# Nanobody mutations against a Methylobacterium DUF6894 protein

A tryptophan on a helix, with charged and hydrophobic side chains nearby, is the most distinctive residue of this binding site. The target is a DUF6894 family protein from an unclassified Methylobacterium, and the binder is a nanobody.

Target sequence: MPRFHFNVYDGRTTIDQVGTDLNNLNEAKLEAIWLAGRMISENFEHICSCAEWRLEVADDQGLVMIRLDFSVVMSPVRPVSEKSRIDQS

Starting nanobody: QVQLQESGGGLVQAGGSLRLSCTTSGLSPKTRAMSWFRQAPGEEREFVGAILWTYDFPDYADSVKGRFTISRDNAKNTFYLQMNSLKTEDTAVYYCAAFKRLSTFIPGNAAYWGQGTQVTVSS

Structure prediction before any mutation:
């Protein structure tokens, strides 16, 4: 049974040295998606302060097989005051 | 060979606190998470919370968030559930469980179960 390591990068690096035995890469993908979803949901304030969040699924040889990325991108548009150019007339 | 033993249950008034313990022995080095479940009479076992060892990441059911805290003491091979602000709805048998996976904490996926400890919250 292949073993997959779920490494998390959220401003810190957490290397999964134990790994999880799973039947195949598709199971590893589903596990990664579930894990990422729970971590993002439960730590959303930390996630919002972190520029990028990622999870890498690696095999026992260290080859990254799956990468999940999550980021929050803010609009560059600045708020306009109530006394905008419309009030100039 | 693997044994999980819950303790610390009892009778407590609503608003009170209780700390459950799960003492472990013989756990596989492939254990990825420890979890608490509970079962009220006539109900299915319900997820309470889990902790993922590698990430020190606790995950709680919405009904207990902010009131319950999971922790561990590796020196004593013991896994805890601190229950605060208890409600009558928290009355159940509480079980600890071990998982070989990082997700999908449902009863059918548990590798090992404890025997359970009764918690009764009176009004």
């Amino acid at each position: 049974m292949p073993r997959f390591h779920f490494n998390v990068y959220d401003g810190r690096t957490t290397i999964d040295q134990v790994g999880t035995d799973l039947n195949n890469l598709n199971e590893a993908k589903l596990e990664a998606i579930w894990l990422a979803g729970r971590m993002i949901s439960e730590n959303f304030e930390h996630i919002c302060s972190c520029a990028e969040w990622r999870l890498e699924v690696a095999d026992d040889q260290g080859l990254v097989m799956i990468r999940l990325d999550f980021s929050v991108v803010m609009s560059p548009v600045r708020p306009v005051s109530e006394k905008s150019r419309i009030d100039q007339s | 060979q693997v044994q999980l033993q819950e303790s610390g249950g009892g009778l407590v008034q609503a608003g009170g606190s209780l700390r459950l313990s799960c003492t472990t022995s013989g756990l596989s080095p492939k254990t990825r998470a420890m979890s608490w479940f509970r079962q009220a009479p006539g109900e299915e076992r319900e997820f309470v919370g889990a902790i993922l060892w590698t990430y020190d990441f606790p995950d709680y059911a919405d009904s207990v968030k902010g009131r319950f805290t999971i922790s561990r003491d590796n020196a004593k091979n013991t896994f805890y559930l601190q229950m605060n602000s208890l409600k009558t709805e928290d009355t159940a048998v509480y079980y600890c469980a071990a998982f070989k996976r990082l997700s999908t904490f449902i009863p059918g996926n548990a590798a090992y179960w404890g025997q359970g400890t009764q918690v009764t919250v009176s009004s």

Every structure and outcome here is computed, and none comes from an experiment. Numbering runs sequentially along each chain and follows no antibody scheme.

At the start, all three binding loops meet the target. CDR1 lies against the target loop from Asp16 to Asp21, CDR2 reaches from target Phe6 to the helix bearing Met39, and CDR3 sits by target Glu31 and the tryptophan, Trp34. Each round mutates the best design so far and is compared with it. Only improvements carry forward.

## Round 1: R32K, Y55F, R101L

R32K, Y55F and R101L together are predicted to be very damaging. Originally, binder Arg32 and Arg101 form salt bridges with target Asp16 and Glu31, and binder Tyr55 hydrogen-bonds to the backbone of target Phe6. Phenylalanine lacks the hydroxyl and leucine the charge, but the variant has no reliable pose to show which change matters.

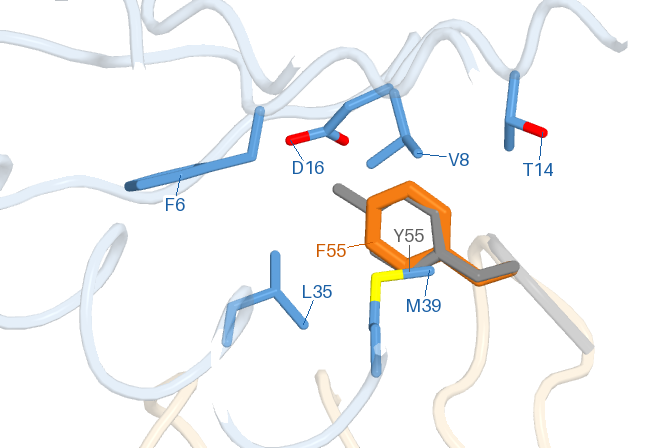
Y55F near target Phe6, Val8 and Leu35, with the old side chain gray, the new one orange and target residues blue. Here and below, any dashes link polar atoms that lie close in one sampled model; a bond that most other predictions lack is treated as absent in the text.

## Round 2: R101S, S103K

With R101S and S103K in CDR3, predicted affinity is much lower. Binder position 101 trades its salt bridge with target Glu31 for a hydrogen bond. Lys103 rests against that glutamate but loses serine's hydrogen bond to it and its contact with target Trp34. A positive charge apparently cannot just be moved along this loop.

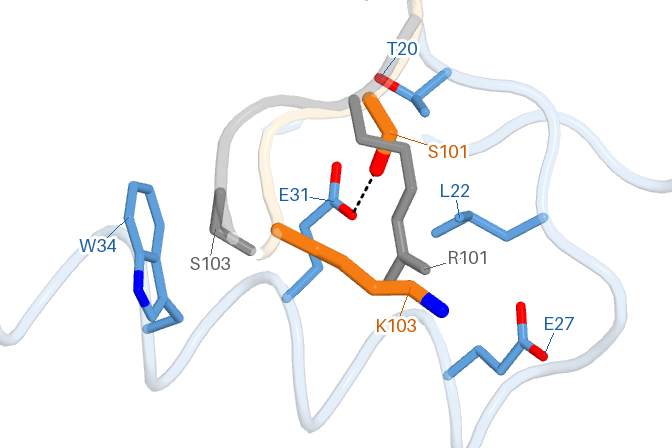
S103K and R101S beside target Glu27, Glu31 and Trp34.

## Round 3: R101D

The R101D variant is predicted to bind far worse. It cannot be placed with confidence, but repulsion is a likely cause, since an acid replaces the arginine paired with target Glu31.

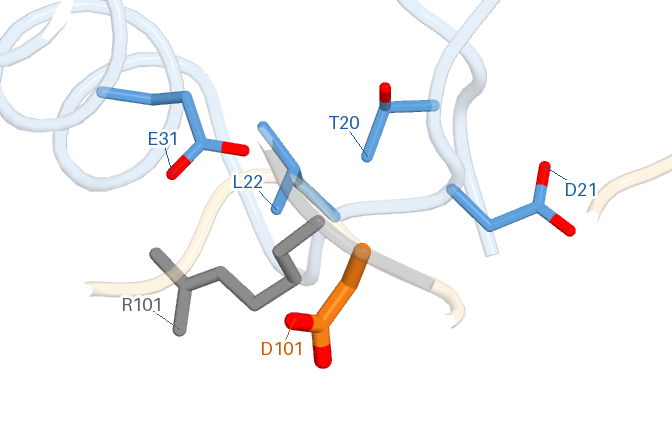
R101D laid onto the earlier pose, near target Thr20, Leu22 and Glu31.

## Round 4: R101Q, L102F, S103N

R101Q, L102F and S103N lower predicted affinity. Binder Phe102 adds packing against target Trp34 and Leu35, and binder Asn103 hydrogen-bonds to target Glu31. Gln101, however, only grazes the target, and its lost salt bridge may outweigh the gains.

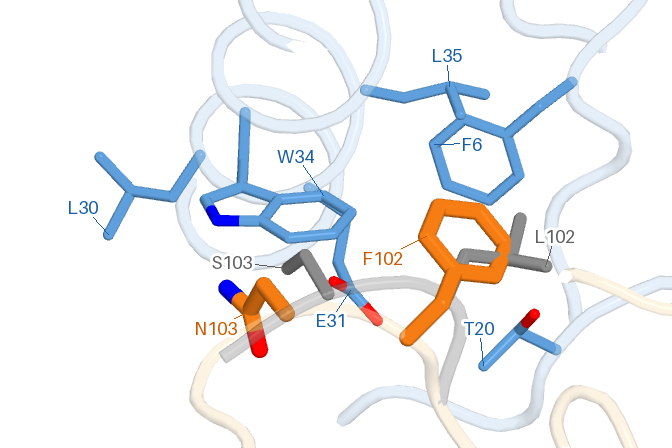
L102F and S103N among target Phe6, Glu31, Trp34 and Leu35.

## Round 5: R32H

R32H alone is predicted to be severely damaging. This CDR1 arginine pairs with target Asp16, lies against Val18 and hydrogen-bonds to Thr20 and the Gly19 backbone. Histidine, shorter and mostly neutral, probably cannot span that network, though its pose is uncertain.

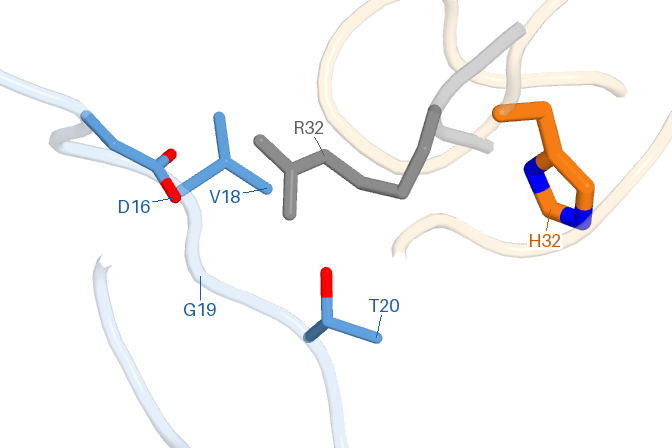
R32H laid onto the earlier pose, by target Asp16, Val18, Gly19 and Thr20.

## Round 6: Y55F, D59K

Predicted affinity falls sharply with Y55F and D59K in CDR2, and no dependable pose emerges. Binder Asp59 normally pairs with target Arg38, which lysine would be expected to repel. Removing the hydroxyl of binder Tyr55 may add to the cost.

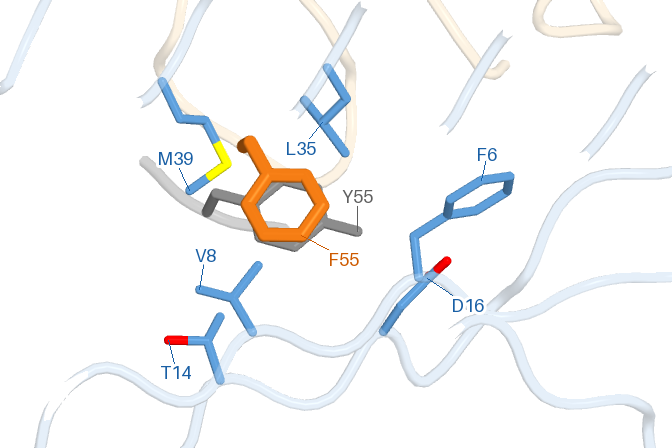
Y55F near target Phe6, Thr14 and Met39.

## Round 7: Y55L, F57E, S103V

Combining Y55L, F57E and S103V gives much worse predicted binding. The binder loses the rings that cover target Val8, Leu35 and Met39, along with serine's hydroxyl beside target Glu31. With the pose unresolved, these effects cannot be separated.

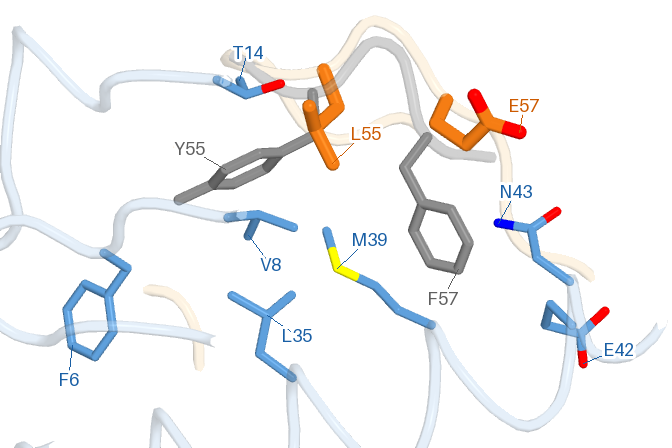
Y55L and F57E laid onto the earlier pose, near target Phe6, Met39 and Glu42.

## Round 8: S103G

S103G is predicted to be highly damaging. Binder Ser103 touches target Trp34 and hydrogen-bonds to Glu31, whereas the glycine variant has no trustworthy pose. Removing the side chain may both leave a gap and loosen CDR3.

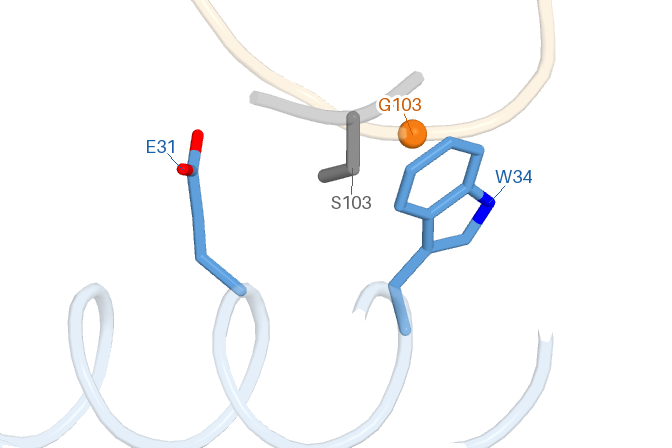
S103G beside target Glu31 and Trp34.

## Round 9: R32L, L102S

With R32L and L102S, the nanobody is predicted to bind far worse. Leucine cannot make arginine's polar contacts with the target's Asp16 loop, and serine offers little to replace binder Leu102 against target Phe6. Either could explain the result, as the new placement is uncertain.

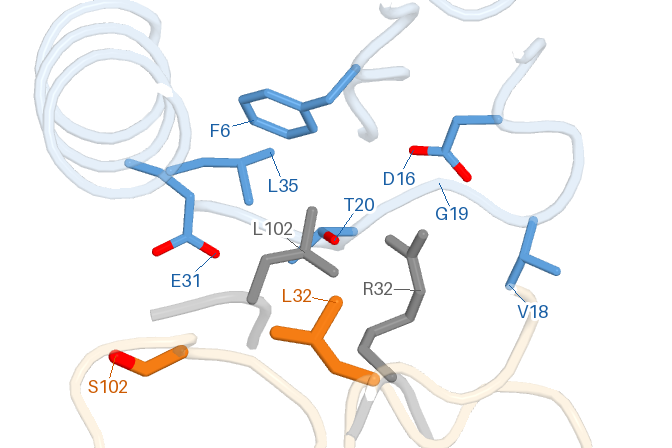
R32L and L102S laid onto the earlier pose, near target Phe6, Asp16 and Glu31.

## Round 10: T104V, F105D

T104V and F105D are predicted to be advantageous, and both carry forward. In CDR3, Thr104 only brushes target Trp34 and Phe105 has no steady contact. Both replacements pack against the tryptophan, and Asp105 also hydrogen-bonds to it, chemistry that suits an indole's greasy face and NH donor. Elsewhere, binder Ser103 gains a backbone hydrogen bond with target Glu31, while binder Tyr55 loses contact with target Met39.

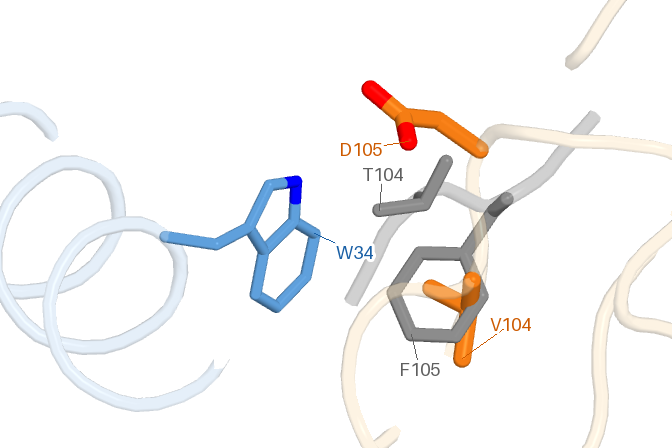
F105D and T104V beside target Trp34.

## Round 11: R101K

R101K is predicted to be tolerated, with no gain, so arginine stays. Lysine still touches target Leu22 and Glu31 but loses the salt bridge and the Thr20 contact. Positive charge near this acidic patch may matter more than that particular pairing.

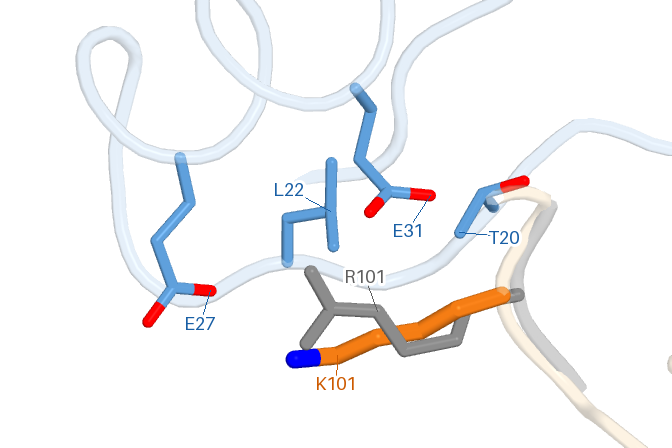
R101K near target Thr20, Leu22, Glu27 and Glu31.

## Round 12: R32T, R101Y, L102F

Predicted affinity is far lower with R32T, R101Y and L102F. The arginines paired with target Asp16 and Glu31 are both gone, which is a plausible cause. Without a reliable pose, the role of binder Phe102 is unclear.

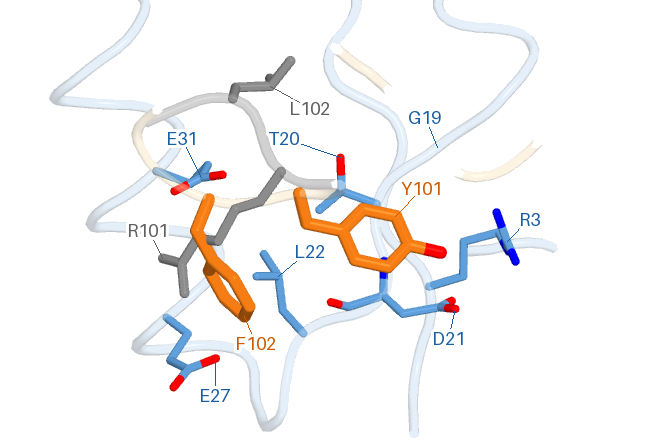
R101Y and L102F laid onto the earlier pose, near target Thr20, Leu22 and Glu31.

## Round 13: R32L, V104Y

R32L with V104Y is predicted to be damaging. Binder Leu32 packs against target Val18 and Thr20 but makes none of arginine's polar contacts. Binder Tyr104 leaves target Trp34 and merely skims Arg38, while binder Asp105 loses its hydrogen bond to the tryptophan. Both loops may contribute to the decline.

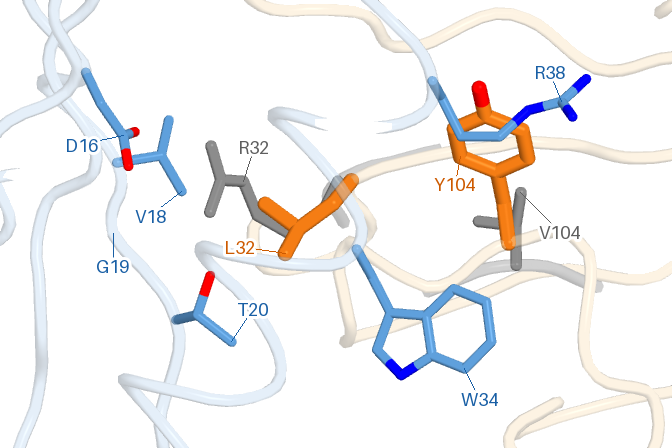
R32L and V104Y with target Asp16, Val18, Trp34 and Arg38.

## Round 14: S103I

The S103I variant is predicted to bind better and becomes the best design so far. Isoleucine gives up serine's side-chain hydrogen bond to target Glu31, keeps the backbone one, and packs against target Leu30, Glu31 and Trp34. Taken with the glycine result, this suggests that filling the space against the helix matters more than supplying a hydroxyl.

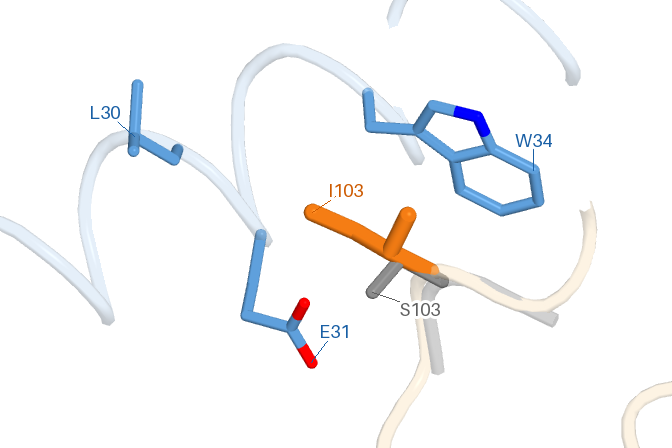
S103I beside target Leu30, Glu31 and Trp34.

## Round 15: Y55W, P58T, R101K

Y55W, P58T and R101K raise predicted affinity, and all are kept. Binder Trp55 preserves the hydrogen bond to the target's Phe6 backbone and extends its packing to Phe6, Asp16 and Met39. Binder Thr58 hardly reaches target Glu42, and Lys101 pairs with target Glu27 in place of Glu31. The larger ring is an appealing explanation, but no variant isolates it.

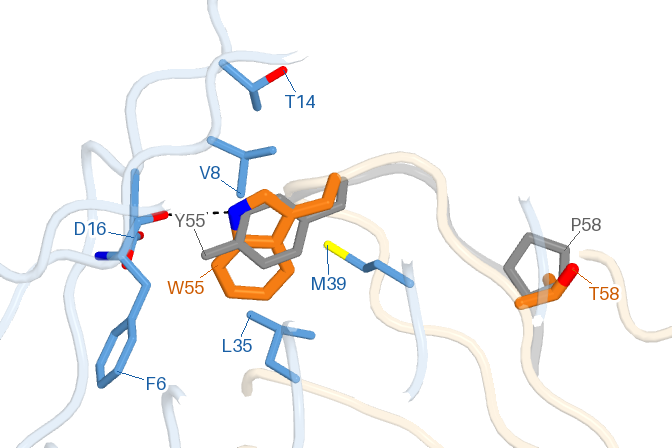
Y55W and P58T with target Phe6, Val8, Asp16 and Met39.

## Round 16: F57L

F57L leaves predicted affinity about level and is not adopted. Leucine covers the same target residues, Arg38, Met39 and Glu42, so this CDR2 position seems to accept a hydrophobic side chain without a ring.

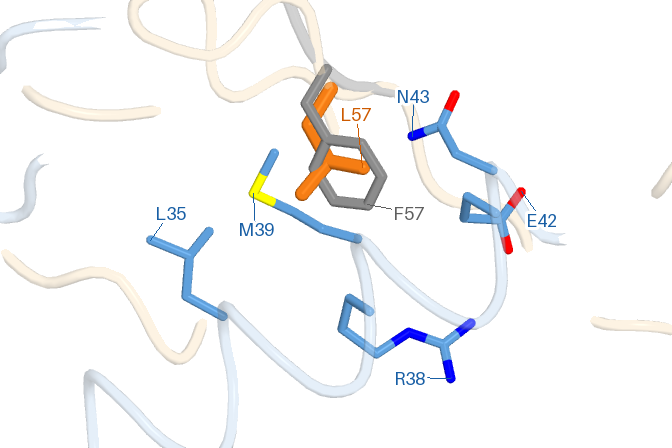
F57L beside target Arg38, Met39 and Glu42.

## Round 17: R32N, F57L

The R32N and F57L variant is predicted to bind worse. Binder Asn32 keeps a hydrogen bond to target Thr20 but loses Asp16, Val18 and Gly19, while binder Leu57 packs as in the previous round. Because F57L alone is tolerated, losing the arginine is the likely cause.

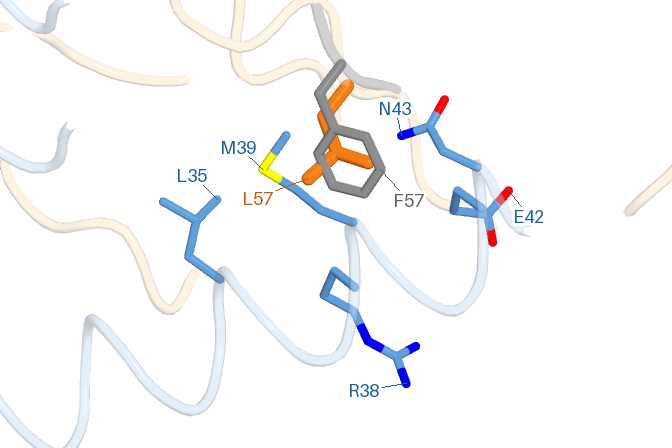
F57L near target Leu35, Arg38, Met39 and Glu42.

## Round 18: D59Y

D59Y is predicted to be tolerated but no better, so aspartate remains. Tyrosine trades the salt bridge with target Arg38 for packing across Trp34, Arg38 and Glu42. Binder Asp105 now pairs with that arginine, which may compensate.

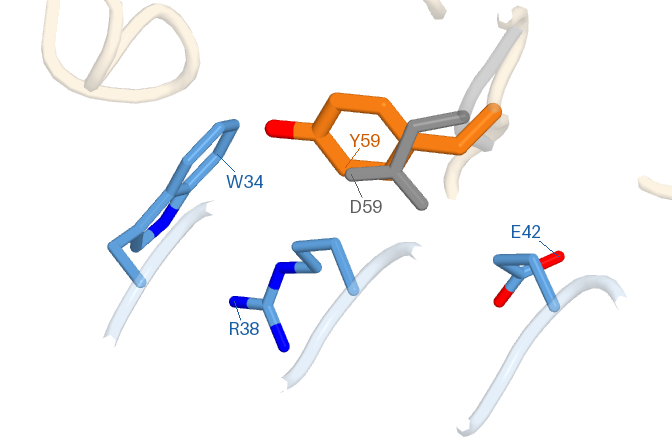
D59Y among target Trp34, Arg38 and Glu42.

## Round 19: W55T, F57Y, L102Y

W55T, F57Y and L102Y lower predicted affinity greatly. Binder Thr55 keeps none of tryptophan's contacts, and Tyr57 shifts from target Arg38 and Glu42 toward Asn43. Binder Tyr102 still meets target Phe6 and adds Leu35, while binder Arg32 loses its hydrogen bond to target Thr20. The vacated tryptophan site is a likely contributor, though it is not tested alone.

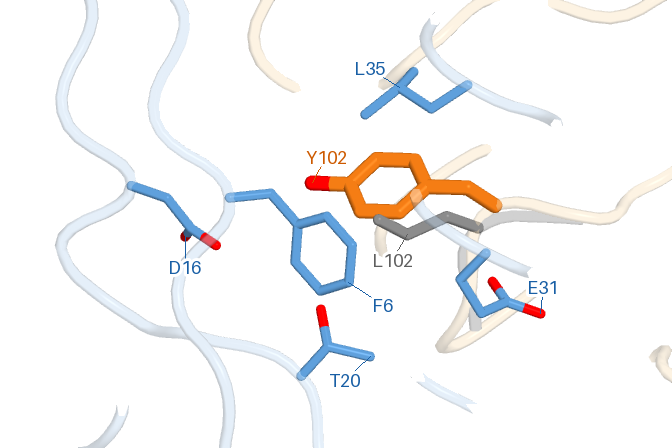
L102Y near target Phe6, Glu31 and Leu35.

## The resulting design

The best design overall comes from round 15. It carries Y55W, P58T, R101K, S103I, T104V and F105D, has a confidently modelled interface, and is predicted to bind far better than the start.

Final sequence: QVQLQESGGGLVQAGGSLRLSCTTSGLSPKTRAMSWFRQAPGEEREFVGAILWTWDFTDYADSVKGRFTISRDNAKNTFYLQMNSLKTEDTAVYYCAAFKKLIVDIPGNAAYWGQGTQVTVSS

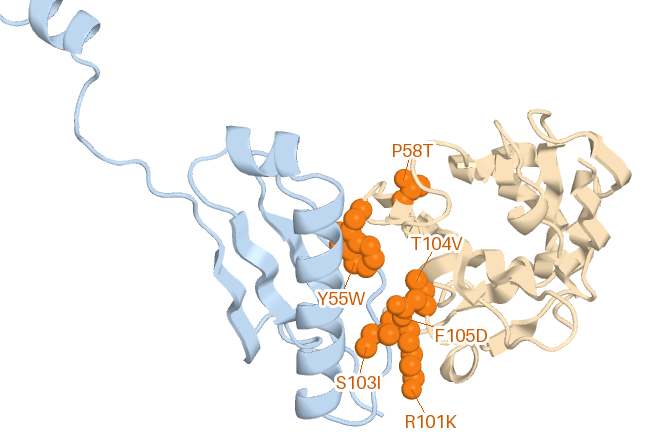
The whole final complex, with the target pale blue, the binder pale orange and side chains that differ from the start as orange spheres.

## What this target wants

In CDR1, the predictions favor arginine at 32, whose reach and charge match the target's Asp16 loop. In CDR2, they favor a large aromatic hydrogen-bond donor at 55, facing target Phe6, and phenylalanine or leucine at 57. Position 59 accepts aspartate or tyrosine.

In CDR3, they favor a positive residue at 101 near target Glu27 and Glu31, and leucine at 102 against target Phe6, although 102 is never varied alone. Isoleucine at 103, with the valine and aspartate pair at 104 and 105, covers target Trp34.

The predictions argue against replacing binder Arg32, putting an acid at 101 or using glycine at 103. Less directly, the combined mutations warn against a neutral residue at 101, lysine at 59, a bulky ring at 104, and losing either the ring or the donor at 55.